An isoleucine on a helix near the start of the target chain stood out at the binding site, with several side chains of the starting nanobody gathered around it. The target was a RelE/ParE family toxin from a type II toxin-antitoxin system of Betaproteobacteria.

Target sequence: MCAIGVHSQGMALFHFIETSIFTAQVKELLTDDEYRELQRRLIDNPETGDLMEGTGGARKVRHGARGKGKSGGVRAIYYYAKQDGQIFMLVIYPKSEQDNLSKAQRNALKSIIKELDDGS

Starting nanobody: QVQLVESGGGLVQPGGSLRLSCAASGFPFLMYLMIWVRQAPGKGPEWIAYILLDVPIIRDDSTKGRFTISRDNAKNTLYLQMTSLKPEDTALYYCARGKLFSGEIDYRGPGTQVTVSS

Predicted starting complex, target first:
């Protein structure tokens, strides 16, 4: 279920690459229109999300989920690989389930991001 | 060498509970998608739950609210907590490892049998 594709919004080419869990979760948490809007936000400014300490560059962005009834919205964790114009969508979850990722989760993100950088 | 070994299955009455375990070894456990799959006699495999970075997903609507997937990363162990069990939950349950981006299963265990009957 990994989506490989080029998203062109006029002047810039960004490659959105989703983990399989992100692909499944985003369908549960956001409408198609809400997800397109999240992608547009990241195309407009890939650094819009807050840097997550201890992850080696992962960012957390909040987004509305009104169409799916998720009060408080969702959090999407992503990694912007500036050098390649790639945006890796890693996980997405509702605020009600978890407010912040644990240190162990952040360490795991750091390892994943290191492999993404080393594999390029 | 990658290994996945399930335990915790057995015979249980309707309404009962079971906790399945999957001991994982030979790979960096945290970095992989982990999946519980079940297969009842005469039916194809069903992906019932999966988890990455301790973010769980329950895929099967019939088990939503009754089953909980979790992992203990210090012990390299995946869990499936099952409650309010029904006869239709009778199946072979196995854990599997999936590739992070494709979700493709590249290893699975032999499974543990769960039988729900009065």
């Amino acid at each position: 279920m990994c989506a490989i594709g080029v998203h062109s919004q006029g002047m810039a080419l960004f490659h959105f690459i989703e983990t399989s869990i992100f692909t499944a979760q985003v369908k549960e948490l956001l409408t198609d229109d809400e997800y397109r809007e999240l992608q547009r936000r990241l195309i407009d400014n890939p650094e819009t999300g807050d840097l997550m300490e201890g992850t080696g560059g992962a960012r957390k962005v909040r987004h509305g989920a009104r169409g799916k009834g998720k009060s408080g919205g969702v959090r999407a964790i992503y990694y912007y690989a500036k050098q390649d114009g790639q945006i890796f969508m890693l996980v997405i979850y509702p605020k009600s389930e978890q407010d912040n990722l644990s240190k162990a989760q952040r360490n795991a993100l750091k390892s994943i991001i290191k492999e993404l950088d080393d594999g390029s | 060498q990658v290994q996945l070994v399930e335990s915790g299955g057995g015979l249980v009455q309707p309404g009962g509970s079971l906790r399945l375990s999957c001991a994982a070894s030979g790979f960096p456990f945290l970095m992989y998608l982990m999946i519980w799959v079940r297969q009842a006699p005469g039916k194809g495999p069903e992906w019932i739950a999966y988890i990455l970075l301790d973010v769980p997903i329950i895929r099967d609507d019939s088990t939503k609210g009754r089953f909980t997937i979790s992992r203990d990363n210090a012990k390299n162990t995946l869990y499936l907590q099952m409650t309010s069990l029904k006869p239709e939950d009778t199946a072979l349950y196995y854990c599997a490892r999936g590739k992070l981006f494709s979700g493709e299963i590249d290893y699975r265990g032999p499974g543990t049998q769960v039988t729900v009957s009065s």

All structures and outcomes described here were computed predictions about the interface, not measurements. That isoleucine, target I21, met binder L33 of CDR1 and Y50, L52, V55 and I57 of CDR2. Binder L30, M31 and L53 lay along the target helix bearing A108, L109 and I112, while L100 and F101 of CDR3 covered the region around target T19.

The first candidate carried F29→I, at a CDR1 position with no steady target contact. The swap was expected to make no real difference. Isoleucine also stayed clear of the target, which probably explained this, although binder M31 lost touch with target I112.

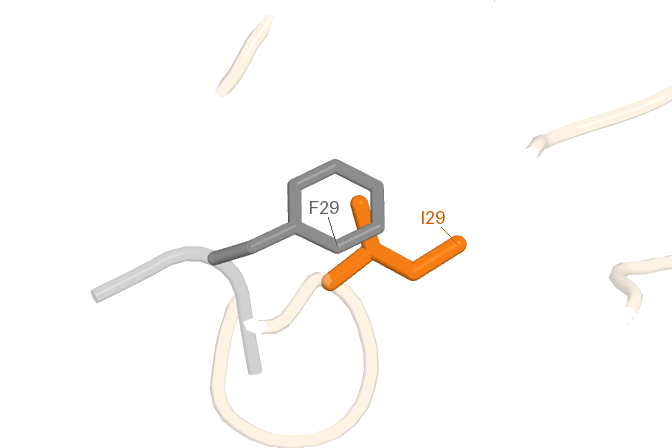
F29→I, with no target residue near enough to draw; close-ups show the old side chain in gray, the new in orange and target residues in blue. Each close-up shows one of several predicted models, with close polar atoms joined by dashes; the description keeps to bonds found in a majority of the models.

In L30→I + L52→I + P56→G, the old residues had rested on target A108, rested on I21 and grazed Q25, respectively. Together the swaps were expected to hurt. The nanobody could not be placed reliably, so no contacts explained the loss.

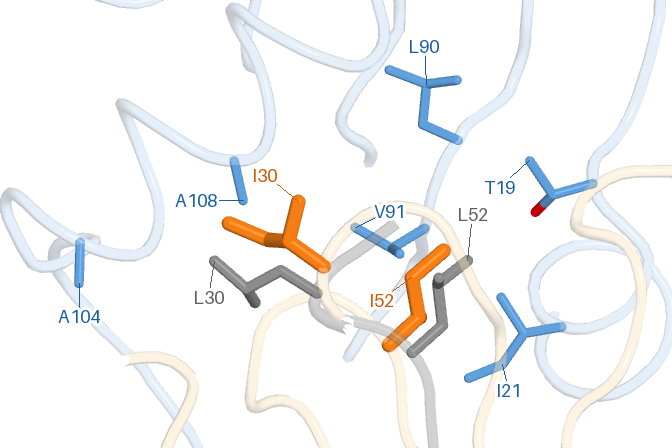
L52→I and L30→I, with target I21, V91 and A108.

M31→V + I57→F + F101→N altered all three loops. Binder M31 had touched target S111 and I112, I57 had met target I21, A24 and Q25, and F101 had sat among target I17, E18, T19, F88 and L116. This candidate was expected to hurt greatly, and its binding geometry was uncertain. A polar asparagine in a largely hydrophobic pocket was one plausible cause, but no swap was isolated.

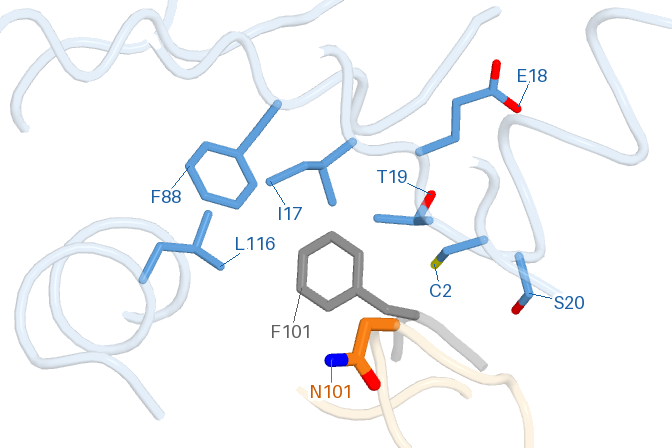
F101→N, with target I17, F88 and L116.

M31→N replaced the CDR1 methionine lying against target S111 and I112, and the expected effect was negligible. Asparagine formed a hydrogen bond to target E115, perhaps an even trade for the lost packing.

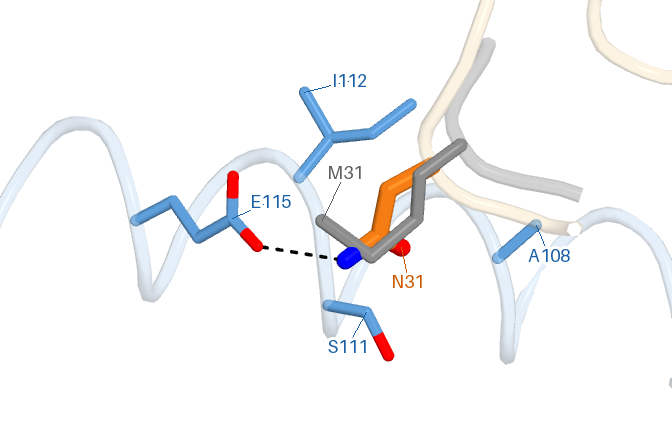
M31→N, with target S111, I112 and E115.

L53→Y changed a CDR2 leucine that contacted target V91 and L109 and made a backbone hydrogen bond to Q105. It was expected to hurt. No dependable arrangement emerged, possibly because the rigid, larger ring did not fit between the target's strand and helix.

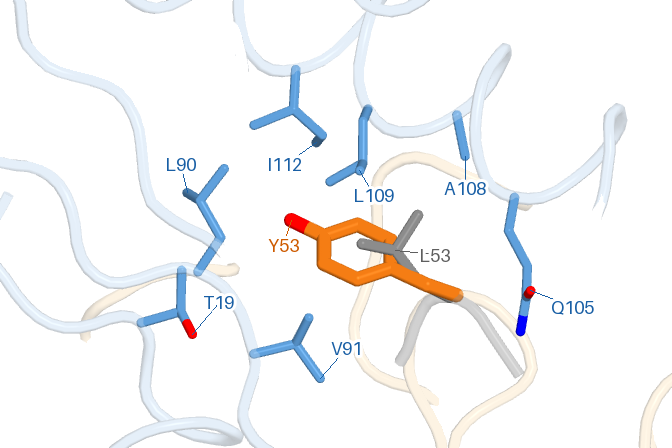
L53→Y, with target V91, Q105 and L109.

Shortening the CDR1 side chain beside target A108, through L30→V, was expected neither to help nor to hurt. Valine still reached A108, which apparently sufficed, and binder F101 gained a backbone hydrogen bond with target S20.

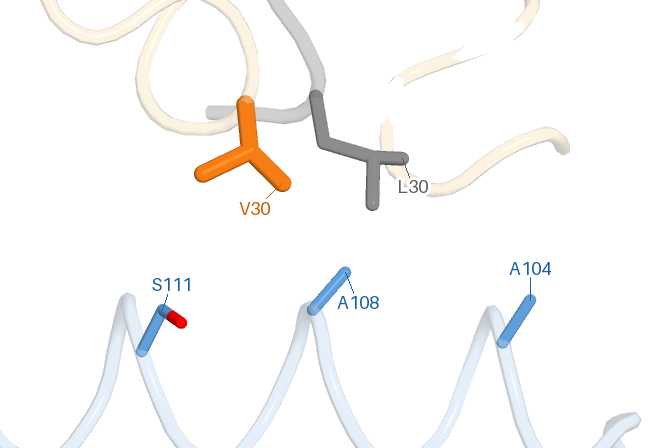
L30→V, with target A104, A108 and S111.

P56→F, again made on the starting design, replaced the CDR2 proline that grazed target Q25. It was expected to help greatly, giving the new best design so far. The ring lay against target V91, Y93 and L101, and the nanobody shifted, with binder I58 taking over target I21 and Q25 from I57. Covering hydrophobic surface, releasing proline's restraint on the loop, or both could have accounted for the gain.

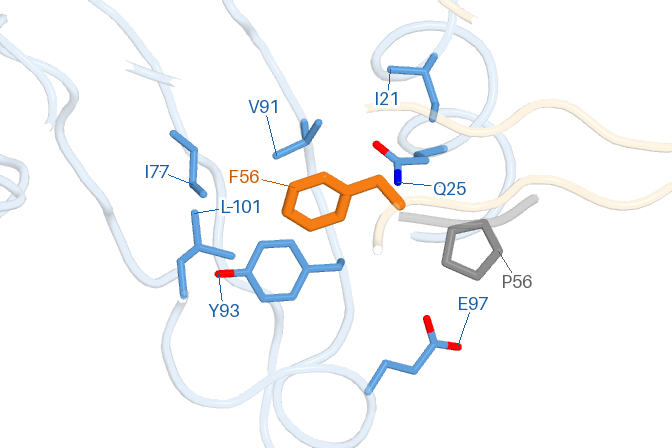
P56→F, with target Q25, V91, Y93 and L101.

On that background, L100→H changed a CDR3 leucine that touched target T19 and bonded through its backbone to S20. The swap was expected to hurt badly. Histidine kept a backbone bond with S20 and reached target I112, but lost T19 and part of the hydrogen bonding. A polar ring probably suited this spot less well than an aliphatic chain.

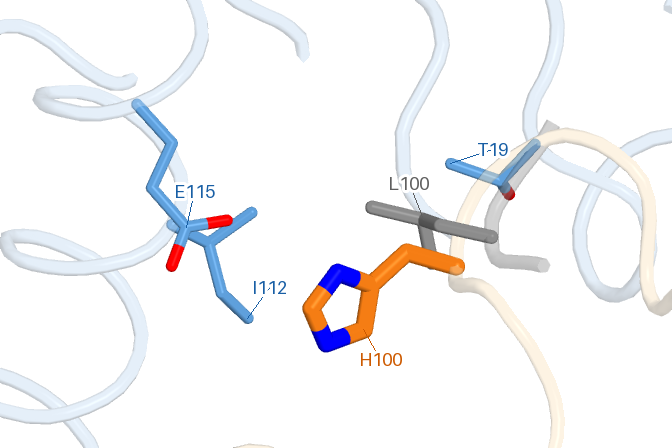
L100→H, with target T19, I112 and E115.

L30→N + D54→S + F56→I replaced, in order, a contact with target A108, a hydrogen bond to Q105 and the ring against V91, Y93 and L101. Little change was expected, and the swaps were not kept. Binder N30 retained its contact, S54 only brushed the target, and I56 had no steady partner. As the nanobody moved, its Y50 and L53 gained packing, which may have compensated.

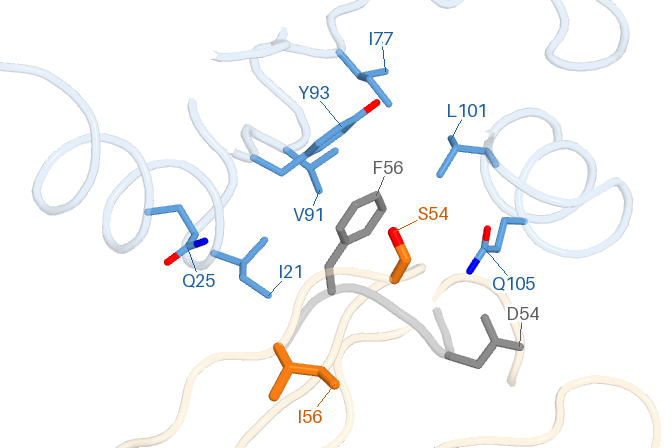
F56→I and D54→S, with target V91, Y93 and Q105.

Y50→M exchanged a CDR2 tyrosine that had no steady contact in the best design so far. Its expected effect was neutral. Methionine merely skimmed target I21, so little seemed to be gained or lost.

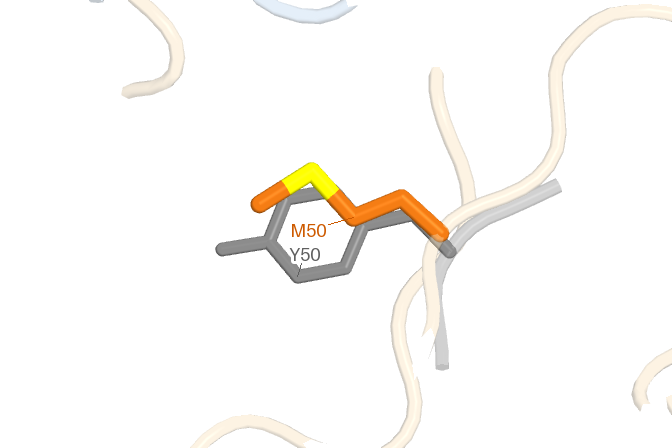
Y50→M, with no target residue close enough to draw.

Before V55→I + I57→F + G98→E, the binder's valine touched target Q105, its isoleucine grazed I21, and its CDR3 glycine had no steady partner. The combination was expected to help and was carried forward. In a shifted complex, binder I55 met target V91, Y93 and Q98, displacing binder F56 from the first two. Binder F57 spread across target I21, A24, Q25 and E28, and E98 formed a hydrogen bond to target S20. Both broader packing and the polar bond may have contributed.

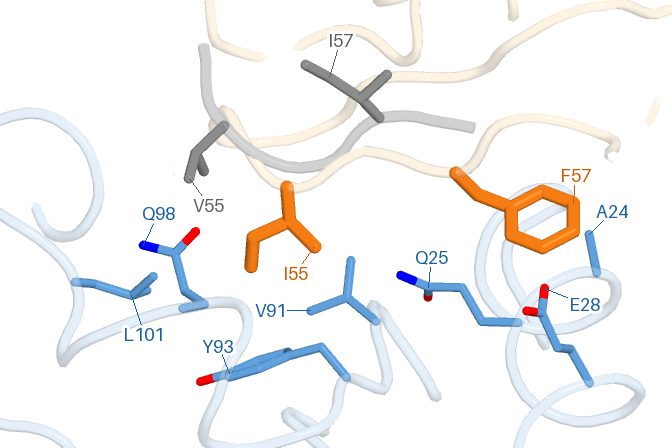
V55→I and I57→F, with target A24, Q25, E28, V91 and Y93.

L53→V trimmed the leucine that touched target L109 and bonded through its backbone to Q105. This was expected to hurt. Valine kept the L109 contact but lost the bond, suggesting that its shorter, beta-branched shape seated the loop less well.

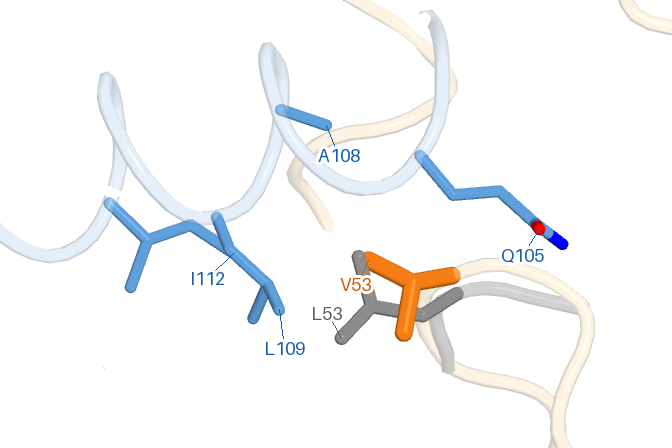
L53→V, with target Q105 and L109.

F101→Y added a hydroxyl to the CDR3 ring enclosed by target I17, E18, T19, F88, L90 and L116. Neither benefit nor harm was expected. Tyrosine preserved those contacts and bonded to the backbone of target M89, a gain perhaps cancelled by the cost of taking the hydroxyl out of water.

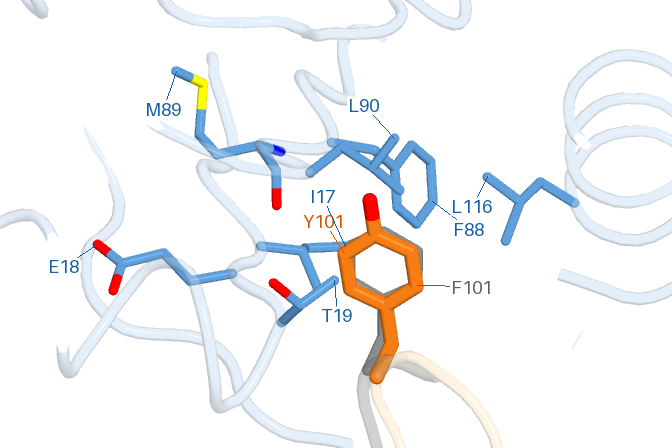
F101→Y, with target F88, M89 and L116.

With M31→S, the binder gave up a methionine touching target A108, S111 and I112. The swap was expected to help and joined the best design so far. Serine touched only A108, but binder L53 gained target A108 and I112, and L100 gained target T19. A very small residue seemed to let nearby leucines settle closer.

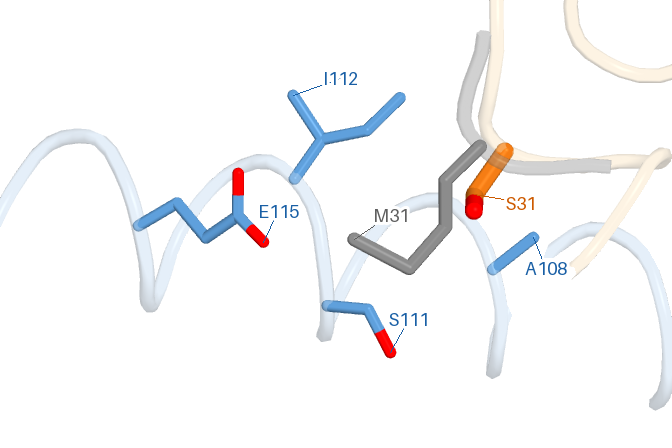
M31→S, with target A108, S111 and I112.

Enlarging the CDR2 ring over target I21, A24, Q25 and E28, by F57→W, was expected to leave things much as they were. Tryptophan kept A24 and Q25 and formed a hydrogen bond to E28, which may have offset losing I21.

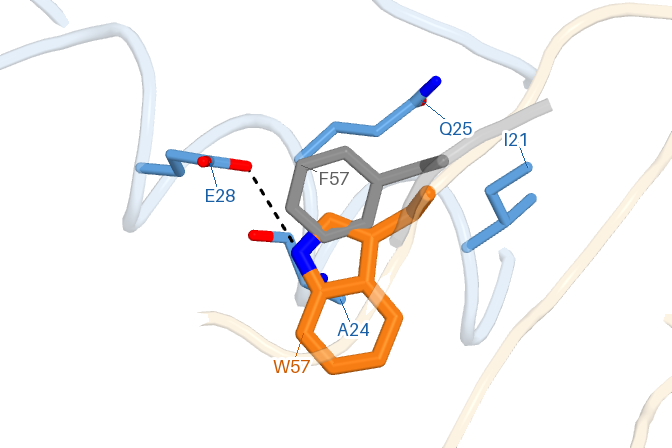
F57→W, with target I21, A24, Q25 and E28.

L52→E put a carboxylate where a CDR2 leucine had bridged target I21 and V91. It was expected to hurt severely. Glutamate retained only I21, and binder Y50, D54 and F57 also lost contacts. Burying a charge among hydrophobic side chains was the likely cost.

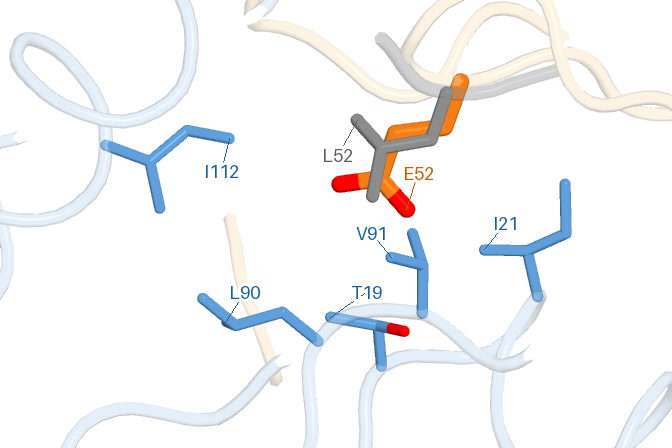
L52→E, with target I21, L90 and V91.

F57→I restored the original residue in place of the ring spanning target I21, A24, Q25 and E28. The reversal was expected to hurt greatly. Isoleucine scarcely reached I21, and binder L52 and L53 lost packing, although F56 regained target V91 and Y93. In this background, a broad aromatic face appeared necessary to cover the helix.

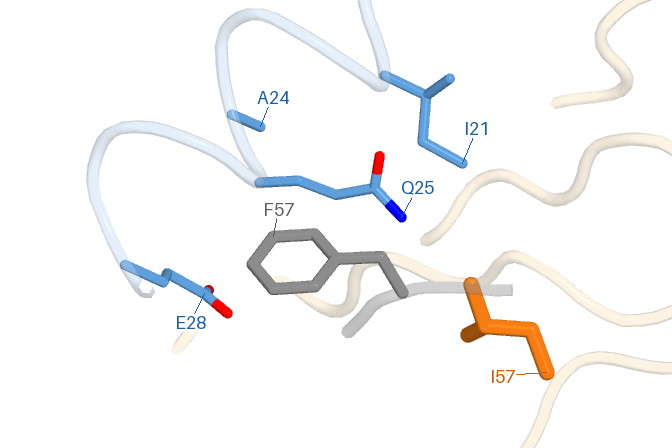
F57→I, with target I21, A24, Q25 and E28.

F101→L removed the ring from among target I17, E18, T19, F88, L90 and L116. No appreciable change was expected. The leucine touched only F88 and L116, so these hydrophobic contacts may have been enough.

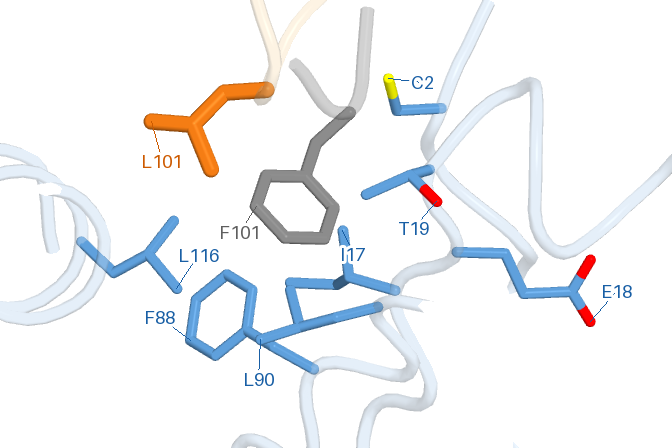
F101→L, with target I17, F88 and L116.

F101→M placed a flexible chain in that same pocket, and was expected to perform about as well as phenylalanine. Methionine reached target I17, T19, F88 and L116, consistent with a pocket that accepted sizeable hydrophobic groups of several shapes.

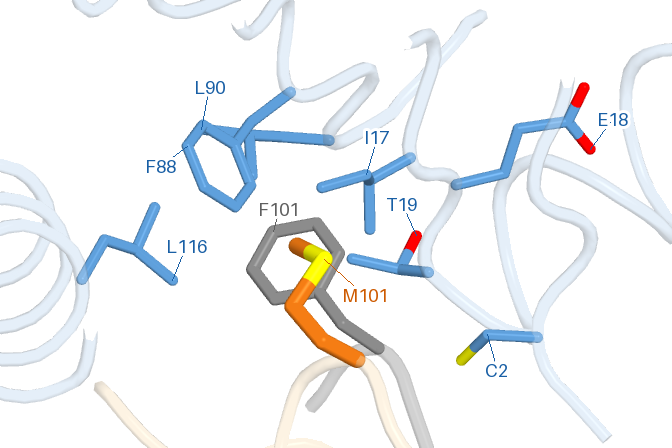
F101→M, with target I17, T19, F88 and L116.

The best design overall carried M31→S + V55→I + P56→F + I57→F + G98→E. Its interface was modelled with confidence, and together the swaps were expected to help greatly relative to the start.

Final nanobody: QVQLVESGGGLVQPGGSLRLSCAASGFPFLSYLMIWVRQAPGKGPEWIAYILLDIFFIRDDSTKGRFTISRDNAKNTLYLQMTSLKPEDTALYYCAREKLFSGEIDYRGPGTQVTVSS

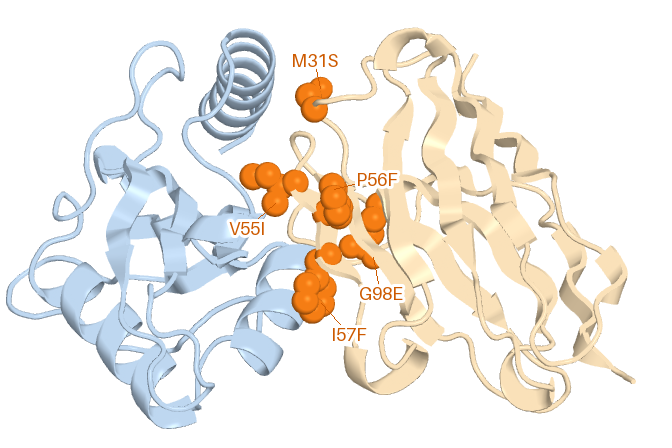
The final complex, with the target in pale blue, the binder in pale orange and side chains that differ from the start as orange spheres.

For this target, the predictions favored a hydrophobic CDR2 spanning the I21 helix and the strand bearing V91 and Y93. On the binder, that meant phenylalanine or tryptophan at 57, leucine at 52 and leucine at 53, whose backbone bonded to target Q105. Phenylalanine was favored over proline at binder 56, although its ring had no steady contact in the final complex. Binder I55 and E98 made plausible contacts but were never tested alone.

Elsewhere on the binder, the predictions favored a small serine at 31, leucine at 100 against target T19 and I112, and a sizeable, largely hydrophobic residue at 101, where phenylalanine, tyrosine, leucine and methionine served about equally. Binder positions 29, 30 and 50 tolerated the single swaps tried. The predictions argued against a negative charge at 52, tyrosine or valine at 53, histidine at 100 and, in the final loop arrangement, isoleucine at 57.